Minibinder variants against a mycobacteriophage gene 61 protein

How does a small helical protein hold a surface where charged side chains, many of them arginines, lie among tryptophans and other greasy groups? Covering the greasy parts releases water, but covering a charge is costly unless it finds a partner. Our target, the gene 61 protein of a Mycobacterium phage, poses this problem to a 71-residue minibinder.

Target sequence: MRRVLITGSRVWKDRTTVWDALADELHRSPYGLVVVHGGARGADDIADRWAWGMRQEGFNVTPELHRADWEWHGKKAGVLRNIEMVRAGADVCLAFPLGRSVGTRHCMREAQKAGIPVINFGDKP

Starting binder: LAAALAKLKTLLEPEAIGTPEFLEANKEFQRAWSEWIDENEGPDGTLLRPRSKDDEFDAMTEEELQAVIAE

Co-folded model of the target and the binder:
């Protein structure tokens, strides 16, 4: 199954952009998708809602959640969660940064280092 | 919404999902679903969740991020 890594601003609001990107990925991978995300507000929540909704209607779509452990890792938790997601593997990273979005851009850089293609739907650097 | 969903559910098999017909039907369903959410749920639920440590992480400066990584 194709693995799609989602990363993006915690204030991303444009549901249409996220959902259209995911629909395109499912169309390209008819046997199914795994939607990998970090459980943050914004882009992650929007992608998660799509994944659960498509799954409820019978499509082979699986959300894969990687929460950061702020209690255990403190300030490093977001960095470690991004590294974990990339190490779990993905065929493409769909990115939705707004403004600085430093956490998002960290995930994008980790994906690039791992050889995962990154498609940026948001603000350019 | 109901009509768009009914059409989409005729296209569950992989050979149908790979066609332009599926892509059009899925996007139509997504539009109808999104309109229903806007009309029936009010403000986007994403905006109602409280800010978290993850919000702070995304809002850092690059210098702050590099300091976190170096620790």
């Amino acid at each position: 199954m194709r693995r799609v890594l989602i990363t993006g601003s915690r204030v991303w609001k444009d549901r249409t952009t996220v959902w259209d990107a995911l629909a395109d990925e499912l169309h390209r991978s008819p046997y199914g998708l795994v939607v990998v995300h970090g459980g943050a507000r914004g882009a992650d929540d929007i992608a998660d809602r799509w994944a659960w909704g498509m799954r409820q209607e019978g499509f082979n779509v699986t959300p894969e959640l990687h929460r950061a452990d702020w209690e255990w890792h403190g300030k490093k938790a977001g960095v470690l969660r991004n590294i974990e997601m990339v190490r779990a593997g993905a065929d493409v990273c769909l990115a939705f940064p707004l403004g600085r979005s430093v956490g998002t851009r960290h995930c994008m850089r980790e994906a690039q280092k791992a050889g995962i293609p990154v498609i940026n739907f948001g603000d350019k650097p | 919404l109901a009509a768009a969903l009914a059409k989409l559910k005729t296209l569950l098999e992989p050979e149908a999902i790979g066609t332009p017909e599926f892509l059009e039907a899925n996007k139509e369903f997504q539009r109808a679903w999104s309109e229903w959410i806007d009309e029936n749920e009010g403000p986007d639920g994403t905006l109602l969740r409280p800010r978290s440590k993850d919000d702070e992480f995304d809002a850092m400066t690059e210098e702050e991020l590099q300091a976190v990584i170096a620790e």

Every structure and binding verdict here comes from computation, not experiment. Each design makes its swaps in the best binder so far, which we call the parent.

Problem: Is Q to V at position 30 a favourable swap?

Solution: No, it is predicted to be unfavourable. In the binder's third helix, Q30 hydrogen bonds to the target's D20, W50 and W19 backbone. Valine rests against target T16 and W19, but its side chain cannot make those bonds, which probably explains the loss.

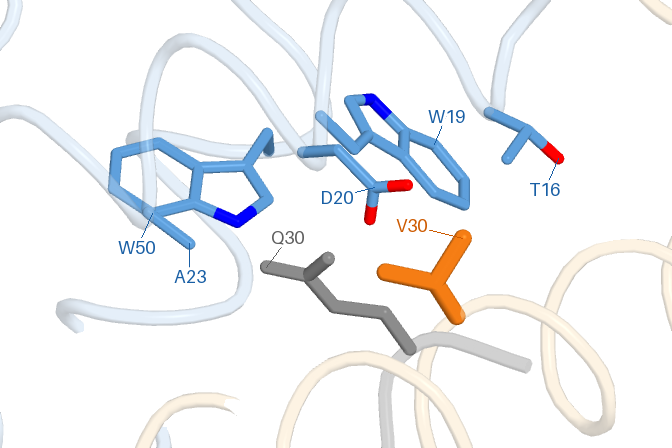
Q to V at position 30, with the old side chain gray, the new one orange, and target residues including W19, D20 and W50 blue. Only one of the repeated predictions is pictured each time, with dashes for its possible hydrogen bonds; the text follows the consensus of the predictions, so the two can differ.

Problem: Do L to E at position 47 and R to Y at position 49 together weaken or strengthen the grip?

Solution: Neither, the modelled grip is essentially unchanged, and the parent stays. In this binder loop, E47 trades contact with target K13 for a salt bridge to target R41. Y49 loses the bridge to target D45 and the bond to the A40 backbone, while binder R51 picks up the target's G39 and A40 backbone. Gains and losses may cancel.

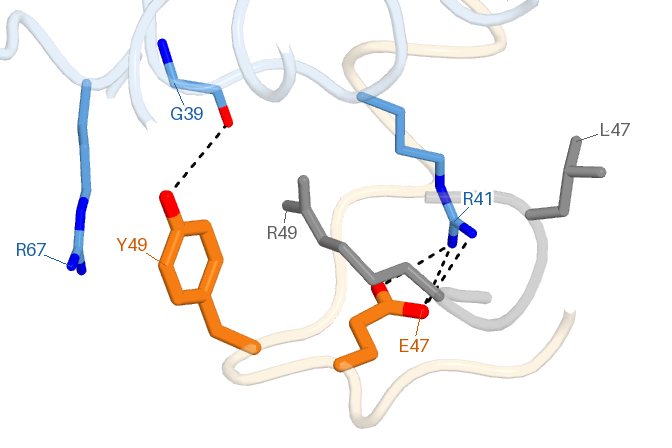
L to E at position 47 and R to Y at position 49 near target G39, R41 and R67, with the old binder overlaid on the new pose.

Problem: Where does S in place of L at position 65 stand relative to the parent?

Solution: Behind it in predicted binding. L65, in the binder's fifth helix, lies against target V102 and H106. Small, polar serine reaches only V102, so thinner hydrophobic cover is a likely cause.

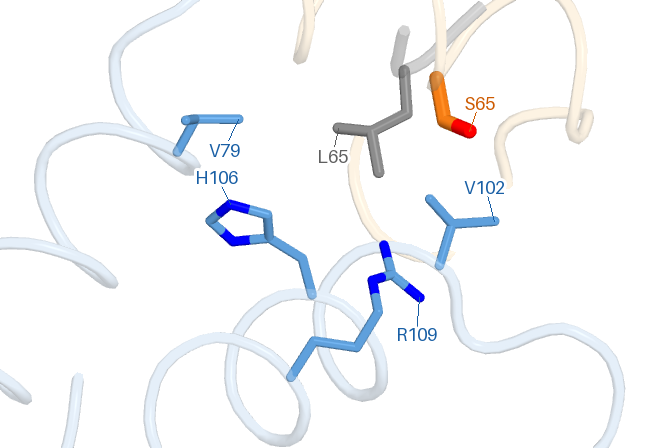
L to S at position 65, with target V79, V102, H106 and R109.

Problem: Can L to A at position 12, with G to R at position 18, out-bind the parent?

Solution: No, it is predicted to fall short. The binder's loop residue A12 keeps target F59 but lets go of G58. R18, in its second helix, leans on target P30, which glycine only grazes, while binder T19 loses its backbone bond to target H27. Either swap could be responsible.

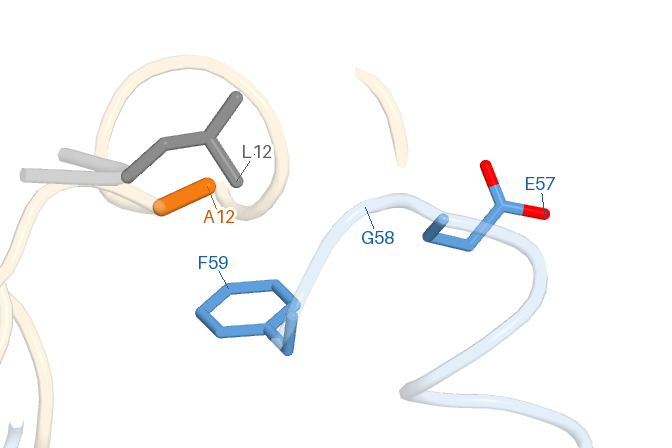
L to A at position 12, beside target E57, G58 and F59.

Problem: Briefly, I to Y at position 37 and binding?

Solution: It greatly impairs predicted binding. I37, in the binder's third helix, nestles among target R15, W19 and R49. Tyrosine loses the last of these, and contacts shift as far away as the binder's first helix, suggesting that the ring is too bulky here.

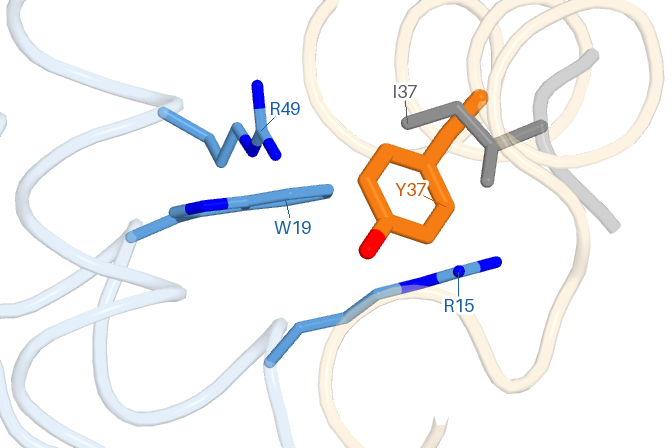
I to Y at position 37, among target R15, W19 and R49.

Problem: Would you call T to D at position 46 favourable?

Solution: Yes, the prediction is favourable, and this design becomes the parent. The binder's loop threonine touches target G42, whereas aspartate meets target I46 and forms salt bridges with target R15 and R49. Reaching this patch, whose positive charge suits a carboxylate, plausibly brings the gain.

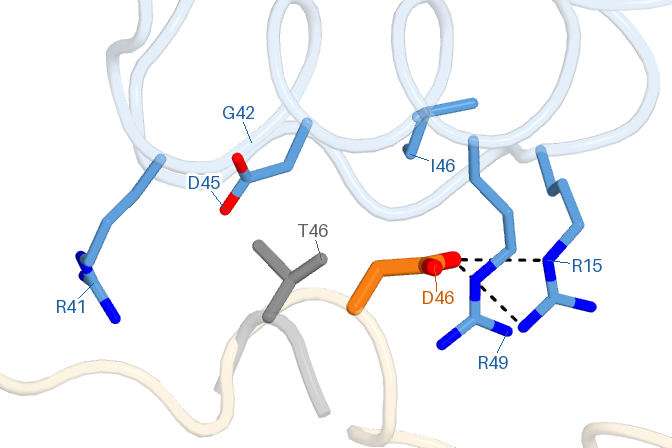
T to D at position 46, with target R15, G42, I46 and R49.

Problem: Does E to D at position 41 loosen or tighten the hold?

Solution: Neither, the computed hold is about the same, so the binder keeps E41. From the third helix, either acid pairs with target R49, which apparently tolerates the shorter reach.

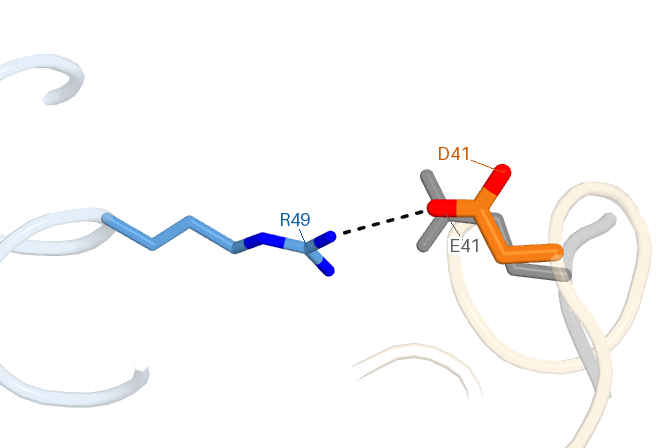
E to D at position 41, beside target R49.

Problem: Where does Q to N at position 30 place a design against the parent?

Solution: Slightly ahead in predicted binding, making it the new parent. The shorter amide preserves the hydrogen bonds to the target's D20, W50 and W19 backbone, and binder N26 now touches target A23. Perhaps the helix sits a little more snugly.

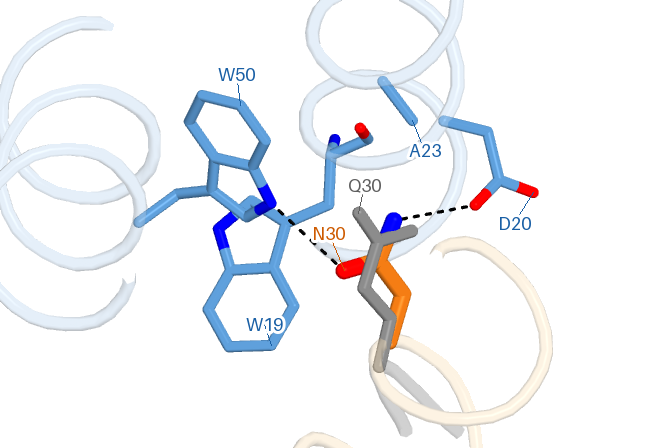
Q to N at position 30, with target W19, D20, A23 and W50.

Problem: Can G to A at position 45, with E to Q at position 71, beat the parent?

Solution: Yes, by a slight predicted margin, and both swaps carry forward. In the binder's loop, A45 brushes target R15 and R49, where glycine has no lasting contact. At its tail, Q71 makes a backbone hydrogen bond to target K76, which the parent's E71 hardly reaches. We cannot credit either alone.

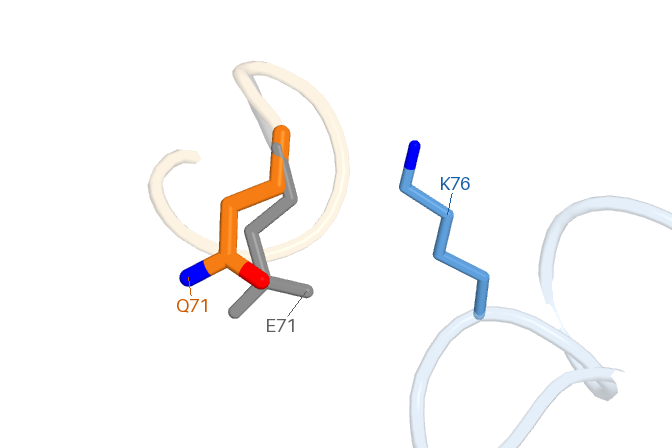
E to Q at position 71, beside target K76.

Problem: In short, what does P to V at position 14 do?

Solution: It impairs modelled binding. P14, in the binder's second helix, sits against target P30 and Y31, while valine finds no steady partner. Nearby contacts with target G58 and F59 also slip, so proline's rigid ring may position this whole stretch.

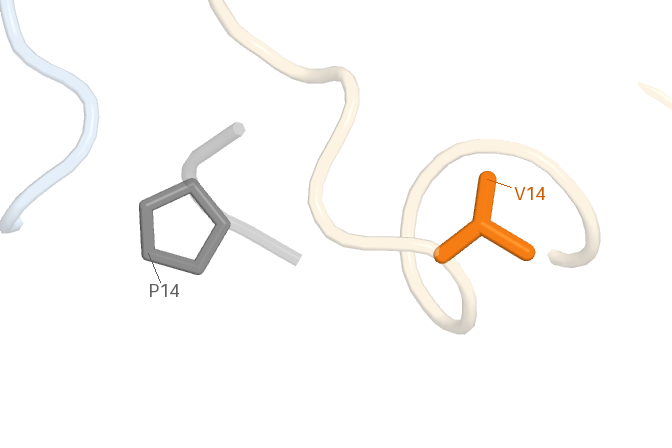
P to V at position 14, with the old binder overlaid on the new pose.

Problem: Is R to M at position 49, with K to Y at position 53, a favourable change?

Solution: No, it is computed to be unfavourable. Methionine still touches target R41 and D45, but gives up the D45 salt bridge and the hydrogen bonds to target G39, A40 and R41. In the binder's fourth helix, Y53 meets target W70 as lysine does. The lost polar contacts are suspects, though the swaps are not tested separately.

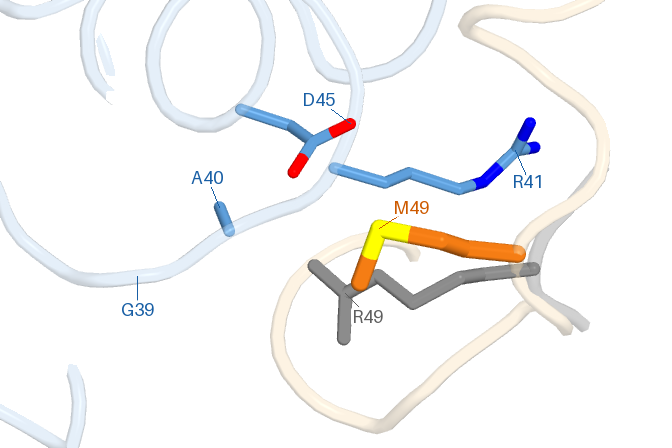
R to M at position 49, with target G39, A40, R41 and D45.

Problem: Does F to Y at position 57 weaken or strengthen the grip?

Solution: Neither, the predicted grip hardly moves, and the binder keeps F57. Either ring, projecting from the fourth helix, fits against target W70, G78, V79 and G103. The hydroxyl adds hydrogen bonds to target N82 and H106, possibly offset by the cost of shedding water and by binder L65 losing H106.

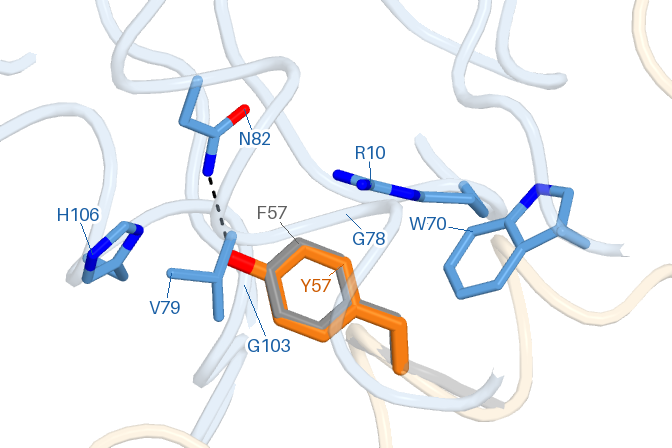
F to Y at position 57, among target W70, V79, N82 and H106.

Problem: Where does R to P at position 51 stand?

Solution: Level with the parent in predicted binding, so it is not kept. Proline in this binder loop touches target R41 and removes a positive charge beside it. The contacts do not explain why this brings no gain.

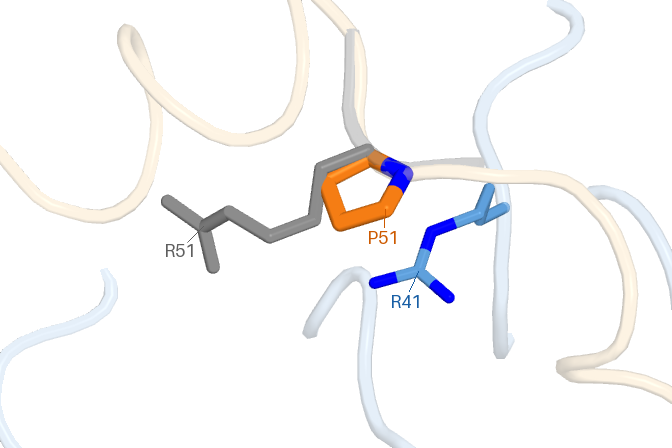
R to P at position 51, beside target R41.

Problem: Can D to P at position 46, with K to P at position 53, out-bind the parent?

Solution: No, the prediction is a tie, and the parent stays. Binder P46 forfeits the salt bridges to target R15 and R49 but lies against target K13, R15 and I46, while binder P53 retains target W70. Close fit may substitute for charge pairing, though the paired swaps leave this uncertain.

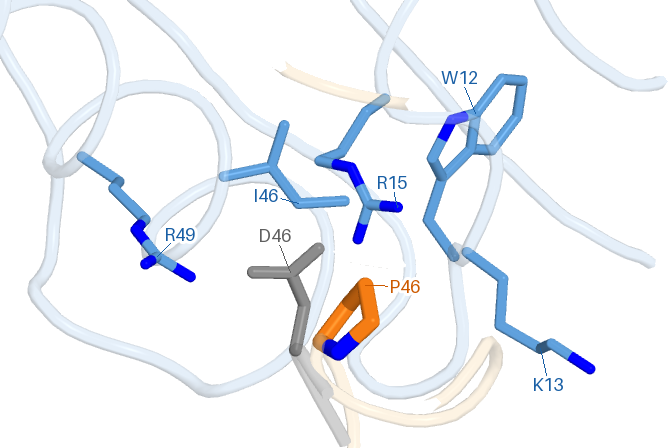
D to P at position 46, with target K13, R15, I46 and R49.

The best design overall carries N30, A45, D46 and Q71, and is predicted to bind far better than the start.

Its sequence: LAAALAKLKTLLEPEAIGTPEFLEANKEFNRAWSEWIDENEGPDADLLRPRSKDDEFDAMTEEELQAVIAQ

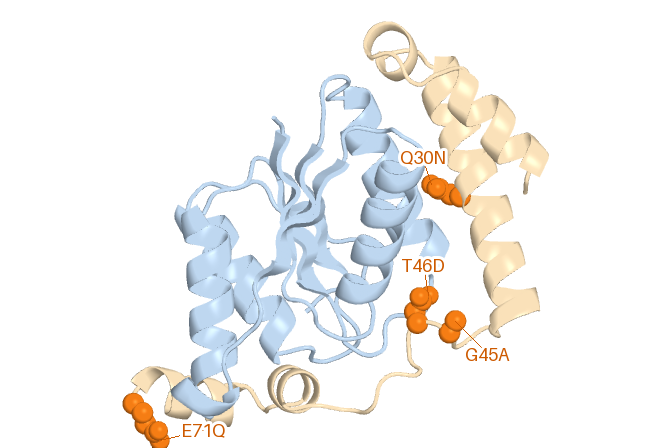
The final complex, with the target pale blue, the binder pale orange, and side chains that differ from the start as orange spheres.

What, then, does this target want? The predictions favour an amide at binder position 30, asparagine by a little, facing target W19, D20 and W50. They favour aspartate over threonine at 46, beside target R15 and R49, although a design with prolines at 46 and 53 does as well. For nonpolar contact they favour the binder's P14, I37 and L65, and they accept either acid at 41 and either F or Y at 57. Binder W33, D54 and D58 also make extensive modelled contacts, but remain untested.

The predictions argue most strongly against tyrosine at 37, and also against valine at 14 or 30 and serine at 65. The binder combinations A12 with R18, and M49 with Y53, are disfavoured as pairs.